Engineer: The target is a TonB C-terminal domain-containing protein from Myxococcota: MNGRLEPALIQKIVRANFDGMRKCYEAGLARNARLEGRVATRFVIEQDGTVSDAVPVSDPAVGSTGPGDVPLPDAEVTACVAARLKMLRFPEPNGGIVRVVYPIVFHPGN

The starting antibody Fv, numbered sequentially along each chain, is: VH: EVQLVQSGAEVKKPGASVKVSCKASGYTSTNYMMYWVRQAPGQGLEWIGEISFSVGPGNFNEKFKSRATLTVDTSTSTAYLELSSLRSEDTAVYYCARSHKGDYWGQGTLVTVSS VL: DIQMTQSPSSLSASVGDRVTITCKASQNIDVLLAWFQQKPGKAPKGLIYSASKLQSGVPSRFSGSGSGTDFTLTISSLQPEDFATYYCQQYLSTPFTFGQGTKVEIK

Backbone model:
Amino acid sequence: MNGRLEPALIQKIVRANFDGMRKCYEAGLARNARLEGRVATRFVIEQDGTVSDAVPVSDPAVGSTGPGDVPLPDAEVTACVAARLKMLRFPEPNGGIVRVVYPIVFHPGN
Amino acid sequence: EVQLVQSGAEVKKPGASVKVSCKASGYTSTNYMMYWVRQAPGQGLEWIGEISFSVGPGNFNEKFKSRATLTVDTSTSTAYLELSSLRSEDTAVYYCARSHKGDYWGQGTLVTVSS
Amino acid sequence: DIQMTQSPSSLSASVGDRVTITCKASQNIDVLLAWFQQKPGKAPKGLIYSASKLQSGVPSRFSGSGSGTDFTLTISSLQPEDFATYYCQQYLSTPFTFGQGTKVEIK
């Protein structure tokens, strides 16, 4: 059964906890100072509000935020971002689980 | 039944370290975050930091970031808080708690720091 | 950090009284607010999560309301076992800060 949470609430929670994902990217910058791109993550918000199945999206078209963004080419960053999203806590969805694809675009100097 | 059982009381001198354990049972620990909270005598609750049994350490309260270390042992479903460079103001009861809803808490571990 | 301010810091009440405790957040936390009860010498016990949802096993005389920055815990008819200290906690973003607590005492 597909559950419901307001997309704005999901975005608010991710944004309020963005520092963890930023630190993943900063570690990647230490390996490659010009590292940039989109990290899109698919995850499931379970009925109890916990997160499961947080994995990077491999399809370059999925989670695109606009023309010209490209997948970030660092598997350690994408895995780290997925791990951070798995740590998030959500209110219980109404009526089931919620499946999310969440894109984050990183640029040097952000 | 869900249980969080903590290690026993500790007495430490200033400058020492303490490591408090929290053994989880009655649920799948890898599905939940564990966070740590302390309470000085007669005072309120202070959030310290969080850890995932499946992912590792999350965020810390900046007040403790340089001195607190959170670890887990997934084979025993046990979480640990280590606090170094202890001061007298670190005297408190230390609690572990499951999940963002705070639905289960350990019994607390009194840590006393005195010269 | 998001600060949580409770009012009052203490109150005296009789069995059967309606008790109201407020909690104010320093910024909009939507409904990401929990309430806890703590008796002397015991760990805190969760009462309310998501501002208004009762934890399993919590009596229906407890209710929570609010969103954004202003939140209320209400005990509709105070019972002897409800004399305790109550804390709110925001869980929008870390550190997940608590209010300073409200002690409910026998009048």
């Amino acid at each position: 059964m597909n559950g419901r949470l307001e997309p704005a609430l999901i975005q608010k929670i991710v944004r309020a906890n963005f520092d963890g994902m930023r630190k993943c990217y900063e570690a990647g910058l230490a390996r490659n100072a010009r590292l940039e791109g989109r990290v899109a993550t698919r995850f499931v918000i379970e009925q109890d509000g916990t997160v499961s199945d947080a994995v990077p999206v491999s399809d370059p078209a999925v989670g695109s935020t606009g023309p010209g963004d490209v997948p970030l080419p660092d598997a350690e960053v994408t895995a780290c971002v997925a791990a951070r999203l798995k740590m998030l806590r959500f209110p219980e969805p109404n009526g089931g689980i919620v499946r999310v694809v969440y894109p984050i675009v990183f640029h040097p100097g952000n | 039944e869900v249980q969080l059982v903590q290690s026993g009381a500790e007495v430490k001198k200033p400058g020492a370290s303490v490591k408090v354990s929290c053994k989880a049972s009655g649920y799948t620990s890898t599905n939940y975050m564990m966070y740590w909270v302390r309470q000085a005598p007669g005072q309120g609750l202070e959030w310290i930091g969080e850890i995932s049994f499946s992912v590792g350490p999350g965020n810390f309260n900046e007040k403790f970031k340089s001195r607190a270390t959170l670890t887990v042992d997934t084979s025993t479903s046990t979480a640990y808080l280590e606090l170094s460079s202890l001061r007298s103001e670190d005297t408190a009861v230390y609690y572990c708690a499951r999940s963002h809803k705070g639905d289960y808490w350990g019994q607390g571990t009194l840590v006393t720091v005195s010269s | 950090d998001i600060q949580m301010t409770q009012s009052p810091s203490s109150l005296s009440a009789s069995v059967g009284d309606r008790v109201t405790i407020t909690c104010k957040a320093s910024q909009n936390i939507d409904v990401l607010l929990a309430w806890f009860q703590q008796k002397p010498g015991k760990a805190p016990k969760g009462l309310i999560y998501s501002a208004s949802k009762l934890q399993s096993g919590v009596p229906s005389r407890f209710s929570g309301s609010g969103s954004g920055t202003d939140f209320t815990l209400t005990i509709s008819s105070l019972q002897p076992e409800d004399f305790a200290t109550y804390y709110c906690q925001q869980y929008l973003s870390t550190p997940f800060t608590f209010g300073q607590g409200t002690k409910v005492e026998i009048k």

Analyst: All structures and outcomes here are model predictions, untested by experiment.

Engineer: What happens with light-chain Ser93 to Ala? The serine rests against the target's Ala16.

Analyst: Predicted binding is about the same, so the starting design remains the running best. Alanine keeps that contact, suggesting the hydroxyl adds little.

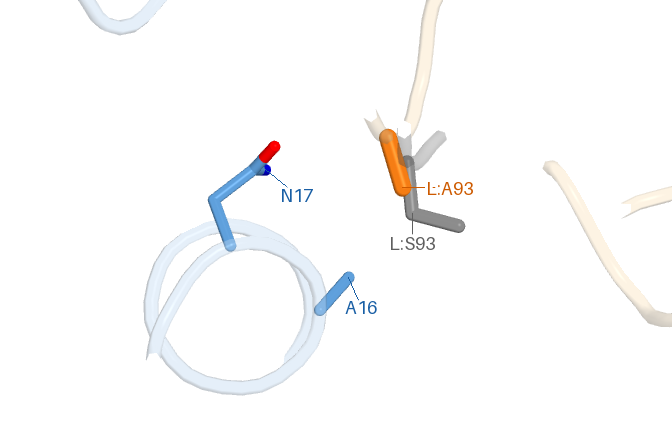
Light-chain Ser93 to Ala beside target Ala16 and Asn17, with the old side chain gray, the new one orange and target residues blue. Throughout, dashed lines are the polar contacts of just the one model drawn; a bond that most other predictions lack is treated as absent in the text.

Engineer: And heavy-chain Tyr32 to Ser? The tyrosine hydrogen-bonds to target Asp48 and lies against Thr50.

Analyst: This candidate is predicted to bind better and becomes the running best. Serine makes no lasting target contact, while heavy-chain His100 trades target Arg89 for Thr50. Removing the ring may let neighbouring residues settle more comfortably.

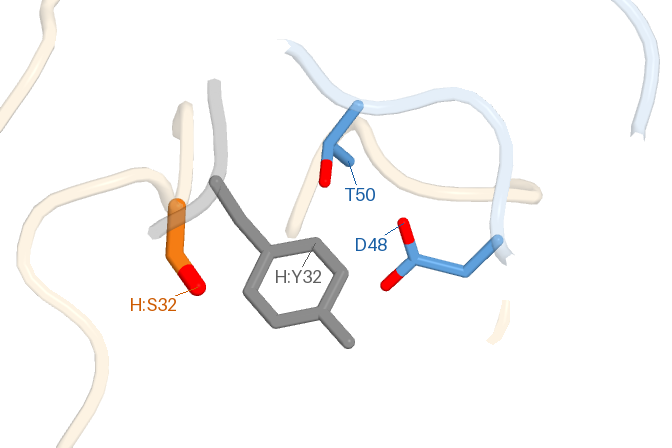
Heavy-chain Tyr32 to Ser, with target Asp48 and Thr50.

Engineer: Next is heavy-chain Met33 to Asn, where the methionine touches target Met87.

Analyst: Predicted binding is stronger, and the mutation carries forward. Asparagine still touches Met87, hydrogen-bonds to its backbone and reaches target Arg89; heavy-chain Ser52 also meets Met87. A short amide probably suits this exposed stretch of backbone.

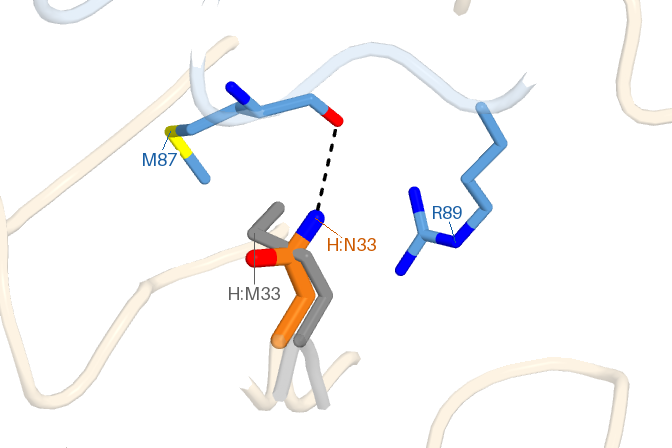
Heavy-chain Met33 to Asn, with target Met87 and Arg89.

Engineer: What about heavy-chain Asn31 to Arg? The asparagine only brushes target Thr50, Val51, Ser52 and Lys86.

Analyst: Expected binding hardly changes, so Asn31 stays. Arginine forms a salt bridge with target Asp48, hydrogen-bonds to Thr50 and, through its backbone, to Arg89, and touches Glu46 and Ser52. The cost of desolvating and immobilising a long, charged side chain may cancel those gains.

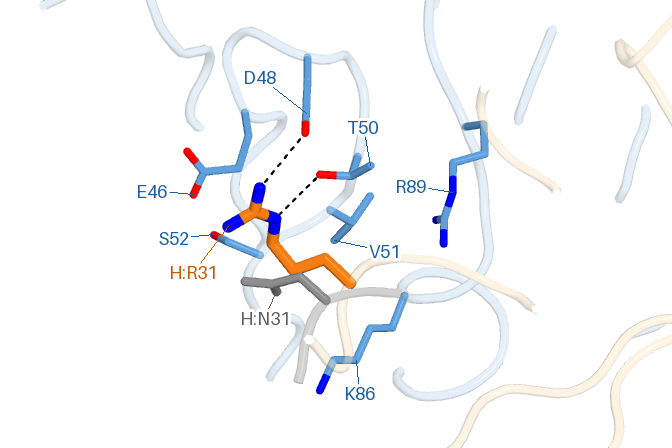
Heavy-chain Asn31 to Arg, with target residues including Glu46, Asp48, Thr50 and Arg89.

Engineer: Take heavy-chain Thr30 to Met and Gly58 to Phe, with light-chain Val31 to Ser and Leu92 to Asp. On the target, Thr30 grazes Lys86, Gly58 grazes Arg84 and Met87, and Val31 touches Pro91. Leu92 lies against Ile13 and Ala16, its backbone hydrogen-bonding to Asn17.

Analyst: It is expected to be a much weaker binder and is dropped. No reliable binding arrangement emerges. Aspartate beside a hydrophobic patch or a bulky ring replacing glycine could be responsible, but neither is isolated.

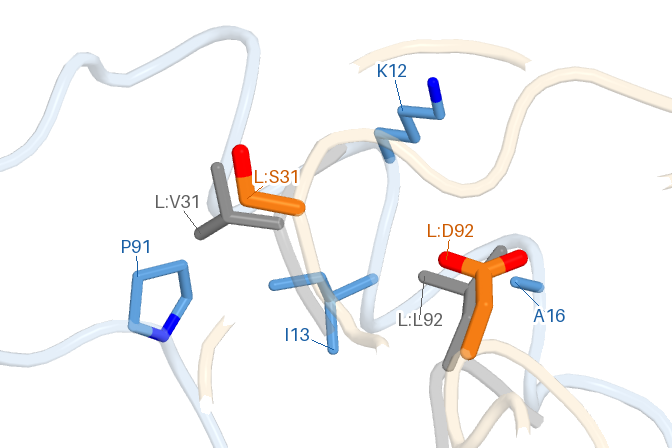
Light-chain Leu92 to Asp and Val31 to Ser, overlaid on the earlier design's pose, with target Lys12, Ile13, Ala16 and Pro91.

Engineer: Now heavy-chain Gly56 to Lys, Pro57 to Leu and Gly58 to Ala, plus light-chain Ser52 to Asn. The heavy-chain trio skims target Met87, with Gly58 also near Arg84; the serine has no stable contact.

Analyst: Predicted binding is stronger, and all four enter the running best. Leu57 settles against target Ala83 and Arg84, and Ala58's backbone hydrogen-bonds to Arg84. Lys56 and Asn52 hold no target contact. Heavy-chain Asn31 gains target Thr50, while Asn33 loses its packing against Met87 but keeps the hydrogen bond. Closer fit of CDR-H2 to the helix is plausible, though no single mutation can take credit.

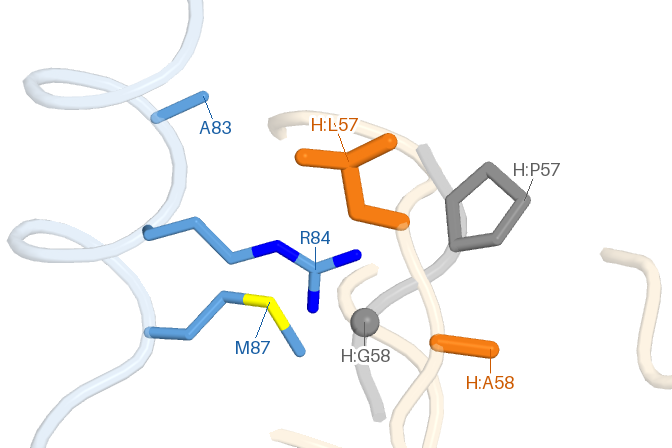
Heavy-chain Pro57 to Leu and Gly58 to Ala, with target Ala83, Arg84 and Met87.

Engineer: How do heavy-chain Ser52 to Leu and light-chain Phe96 to Tyr fare? The serine touches target Met87, and the phenylalanine grazes Arg89.

Analyst: The pair is predicted to bind worse and is set aside. Leu52 reaches target Lys86 and Met87, but heavy-chain Val55 loses both, and Asn31 loses Thr50. Tyr96 has no persistent contact. Leucine may be displacing its neighbour.

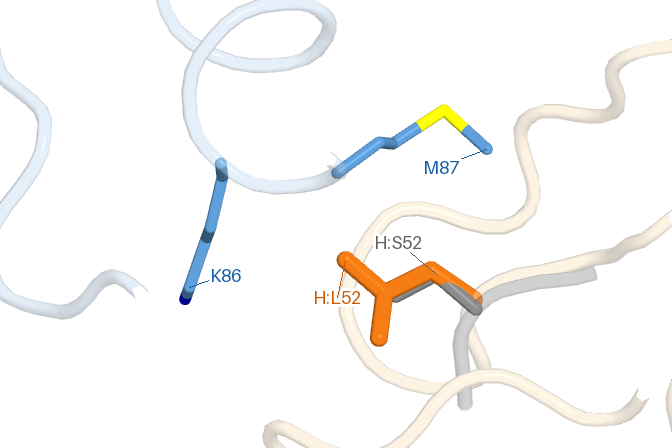
Heavy-chain Ser52 to Leu, with target Lys86 and Met87.

Engineer: And heavy-chain Ser32 to Ala, where the serine has no lasting target contact?

Analyst: Predicted binding is similar, so serine stays. Alanine also remains clear of the target, suggesting small size matters more here than the hydroxyl.

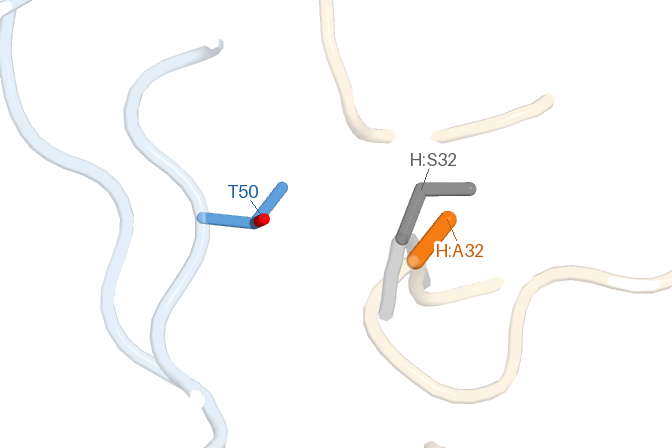
Heavy-chain Ser32 to Ala, with target Thr50.

Engineer: Consider heavy-chain Ser52 to Asn and Ser99 to Thr, with light-chain Tyr49 to Trp and Leu92 to Met. On the target, Ser52 touches Met87, Ser99 grazes Arg89, Tyr49 meets Glu92, and Leu92 contacts Ile13, Ala16 and Asn17.

Analyst: It is predicted to bind about equally well, and none is kept. Asn52 retains Met87, Thr99 has no firm contact, and Trp49 only skims target Asp48 and Glu92. Met92 lies against target Lys12 and Ile13 and preserves the backbone bond to Asn17, so another hydrophobic residue seems acceptable there. Gains and losses elsewhere may balance.

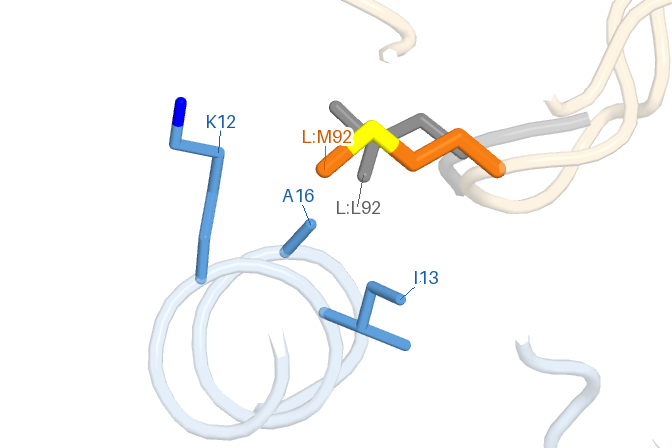
Light-chain Leu92 to Met, with target Lys12, Ile13 and Ala16.

Engineer: Next come heavy-chain Leu57 to Ile and light-chain Asn28 to His, Tyr49 to Ala and Phe96 to Tyr. On the target, Leu57 touches Ala83 and Arg84, Asn28 hydrogen-bonds to Lys12, Tyr49 meets Glu92, and Phe96 grazes Arg89.

Analyst: Expected binding stays level, and the running best stands. Ile57 touches Arg84 and Met87, while the three light-chain replacements make only glancing contacts. Heavy-chain Val55 and Ala58 lose contacts, perhaps offset by light-chain Ser50 engaging target Pro91 and Glu92. Tyr96 being tolerated here casts more suspicion on heavy-chain Leu52 earlier.

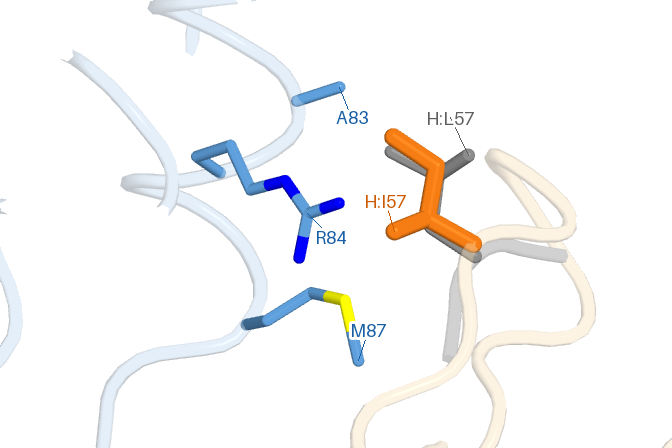
Heavy-chain Leu57 to Ile, with target Ala83, Arg84 and Met87.

Engineer: What of heavy-chain Asn33 to Ser, Val55 to Lys and Ala58 to Ile, with light-chain Lys53 to Gly? Asn33 hydrogen-bonds to target Met87, and Val55 lies against Ala83, Lys86 and Met87. Ala58's backbone bonds to target Arg84, and Lys53 forms a salt bridge with Glu92.

Analyst: Predicted binding is far weaker, so these are discarded. The complex has no dependable geometry. Lysine at 55 would bring positive charge beside target Lys86 and could spoil hydrophobic packing, though any of the four may contribute.

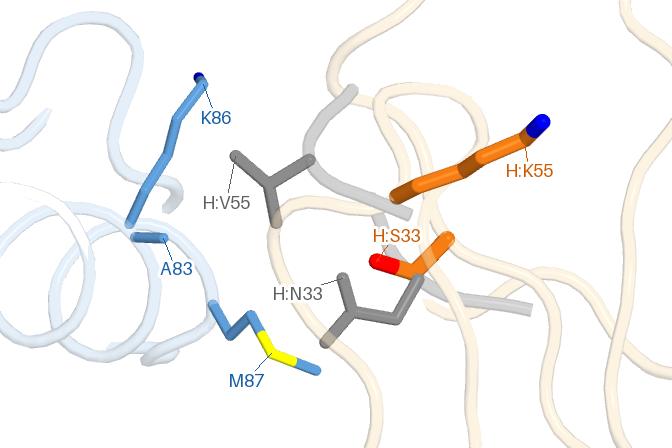
Heavy-chain Val55 to Lys and Asn33 to Ser, overlaid on the earlier design's pose, with target Ala83, Lys86 and Met87.

Engineer: And heavy-chain Lys101 to Gly? In the running best, the lysine only brushes target Glu92.

Analyst: Predicted binding is essentially unchanged, and lysine stays. Glycine makes no stable contact, so this charge pairing probably contributes little.

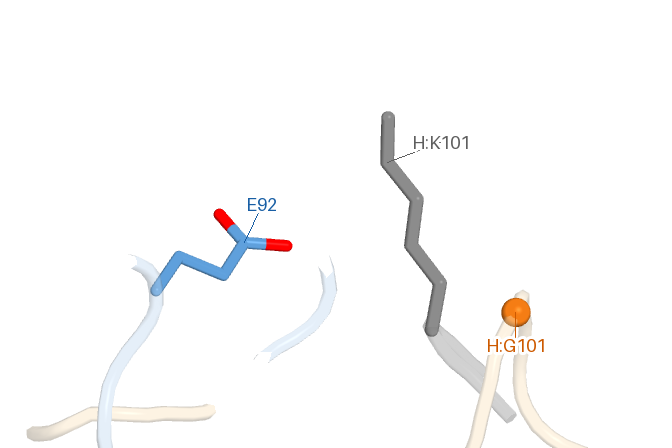
Heavy-chain Lys101 to Gly, with target Glu92.

Engineer: What about heavy-chain Gly102 to Ser with light-chain Tyr91 to Gln? Neither original residue consistently touches the target.

Analyst: This is expected to be a stronger binder and becomes the running best. Neither replacement engages the target, but heavy-chain Asn33 and the backbone of Asn31 gain hydrogen bonds to target Arg89. The effect looks indirect, perhaps through loop positioning, and the two mutations cannot be separated.

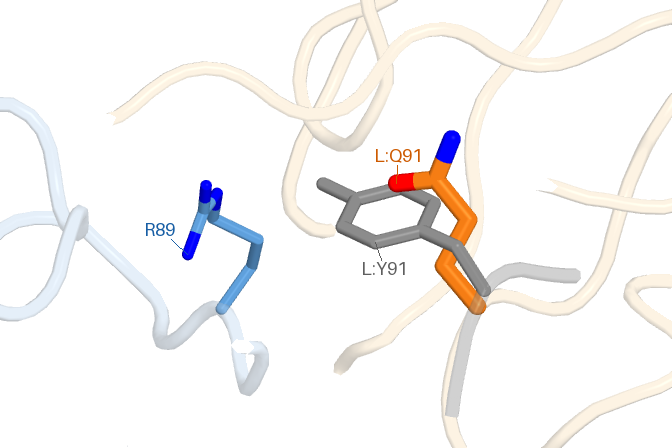
Light-chain Tyr91 to Gln, with target Arg89.

Engineer: Now heavy-chain Asn33 to Gly and Ser54 to Asn. Asn33 hydrogen-bonds to target Met87 and Arg89, while Ser54 skims Lys86.

Analyst: Predicted binding is comparable, and neither carries forward. Gly33 merely grazes Arg89, and Asn54 still skims Lys86. Heavy-chain Asn31 gains a hydrogen bond to target Thr50, and His100 meets Asp48, possibly compensating. Asn33's bonds therefore appear replaceable.

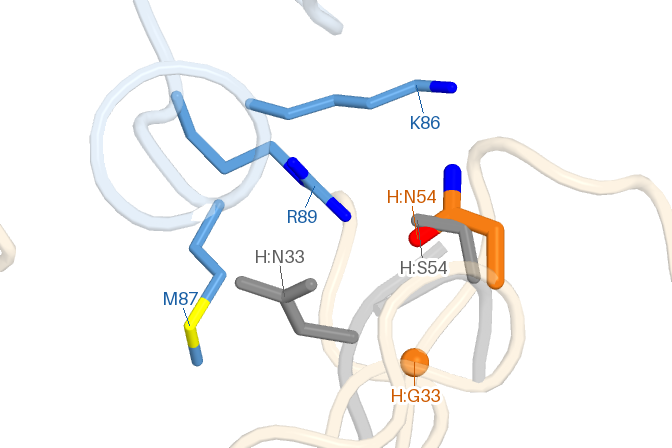
Heavy-chain Asn33 to Gly and Ser54 to Asn, with target Lys86, Met87 and Arg89.

Engineer: Take heavy-chain Asn31 to Lys and Asn33 to His, with light-chain Asn28 to Tyr and Leu92 to Arg. Both heavy-chain asparagines bond to target Arg89, Asn33 also to Met87, and Asn28's backbone to Lys12. Leu92 contacts target Lys12, Ile13, Ala16 and Asn17.

Analyst: The candidate is predicted to bind much worse and is not kept. Lys31 forms a salt bridge with target Glu46 and His33 touches Met87, but the hydrogen bonds of all three asparagines disappear. Arg92 keeps Ala16 and Asn17 yet loses Lys12 and Ile13, and light-chain Thr94 loses its bond to Asn17. Losses across both chains probably outweigh the salt bridge.

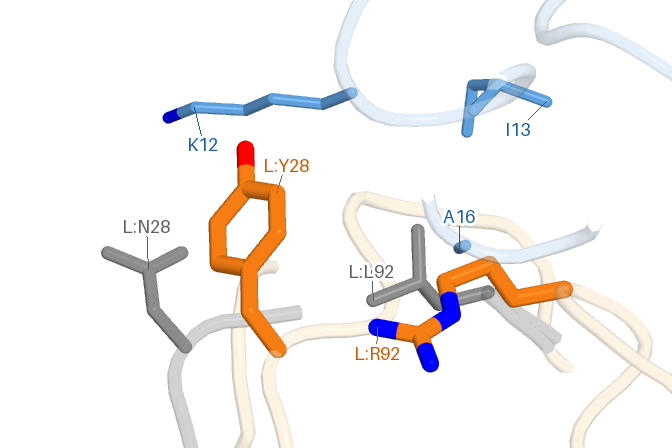
Light-chain Leu92 to Arg and Asn28 to Tyr, with target Lys12, Ile13 and Ala16.

Engineer: And heavy-chain Asn59 to Gly? The asparagine hydrogen-bonds to target Arg84.

Analyst: Expected binding barely moves, so asparagine stays. Glycine loses that bond and only grazes target Met87. Water may satisfy Arg84 about as well.

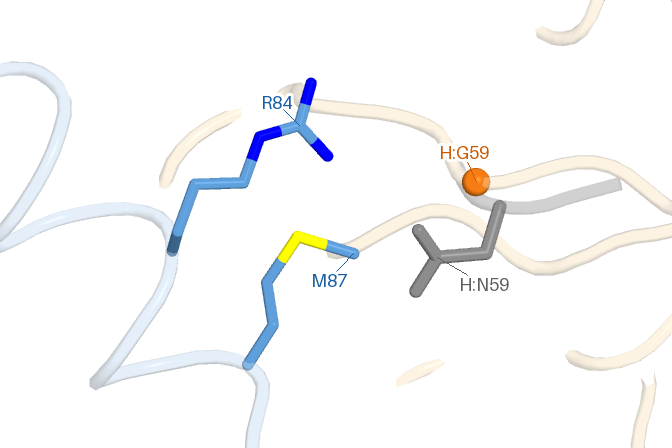
Heavy-chain Asn59 to Gly, with target Arg84 and Met87.

Engineer: Which design is best overall?

Analyst: The one combining heavy-chain Ser32, Asn33, Lys56, Leu57, Ala58 and Ser102 with light-chain Asn52 and Gln91. It is predicted to bind far better than the starting design, with a confidently modelled interface.

Its sequence is: VH: EVQLVQSGAEVKKPGASVKVSCKASGYTSTNSNMYWVRQAPGQGLEWIGEISFSVKLANFNEKFKSRATLTVDTSTSTAYLELSSLRSEDTAVYYCARSHKSDYWGQGTLVTVSS VL: DIQMTQSPSSLSASVGDRVTITCKASQNIDVLLAWFQQKPGKAPKGLIYSANKLQSGVPSRFSGSGSGTDFTLTISSLQPEDFATYYCQQQLSTPFTFGQGTKVEIK

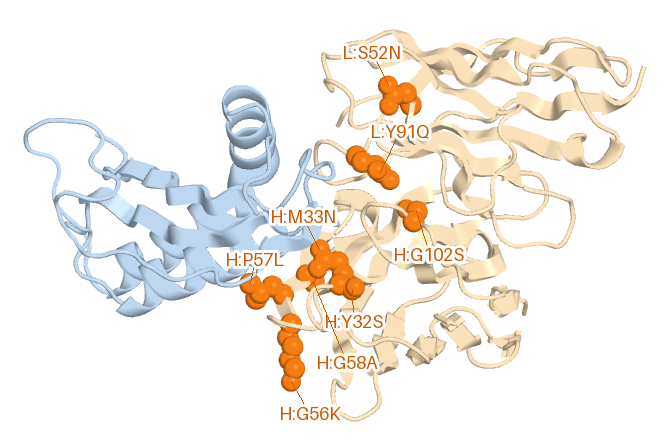
The whole final complex, with the target pale blue, the binder pale orange and side chains differing from the start as orange spheres.

Engineer: What does this target want from a binder?

Analyst: The predictions favor hydrophobic cover on two helices. Heavy-chain Val55 and Leu57 cover the target's Ala83 to Met87 stretch, while light-chain Leu92 and Leu32 cover Ile13, with Ala16 and Pro91 alongside. Hydrogen bonds complete the fit, from heavy-chain Asn31 and Asn33 to target Arg89, and from light-chain backbone to Lys12 and Asn17.

They also favor a small residue at heavy-chain 32 and compact ones at 33 and 52. Charge at heavy-chain 55 or light-chain 92, and bulk at heavy-chain 58, look best avoided, although that evidence comes only from combined mutations. An extra salt bridge alone is no assurance of stronger predicted binding.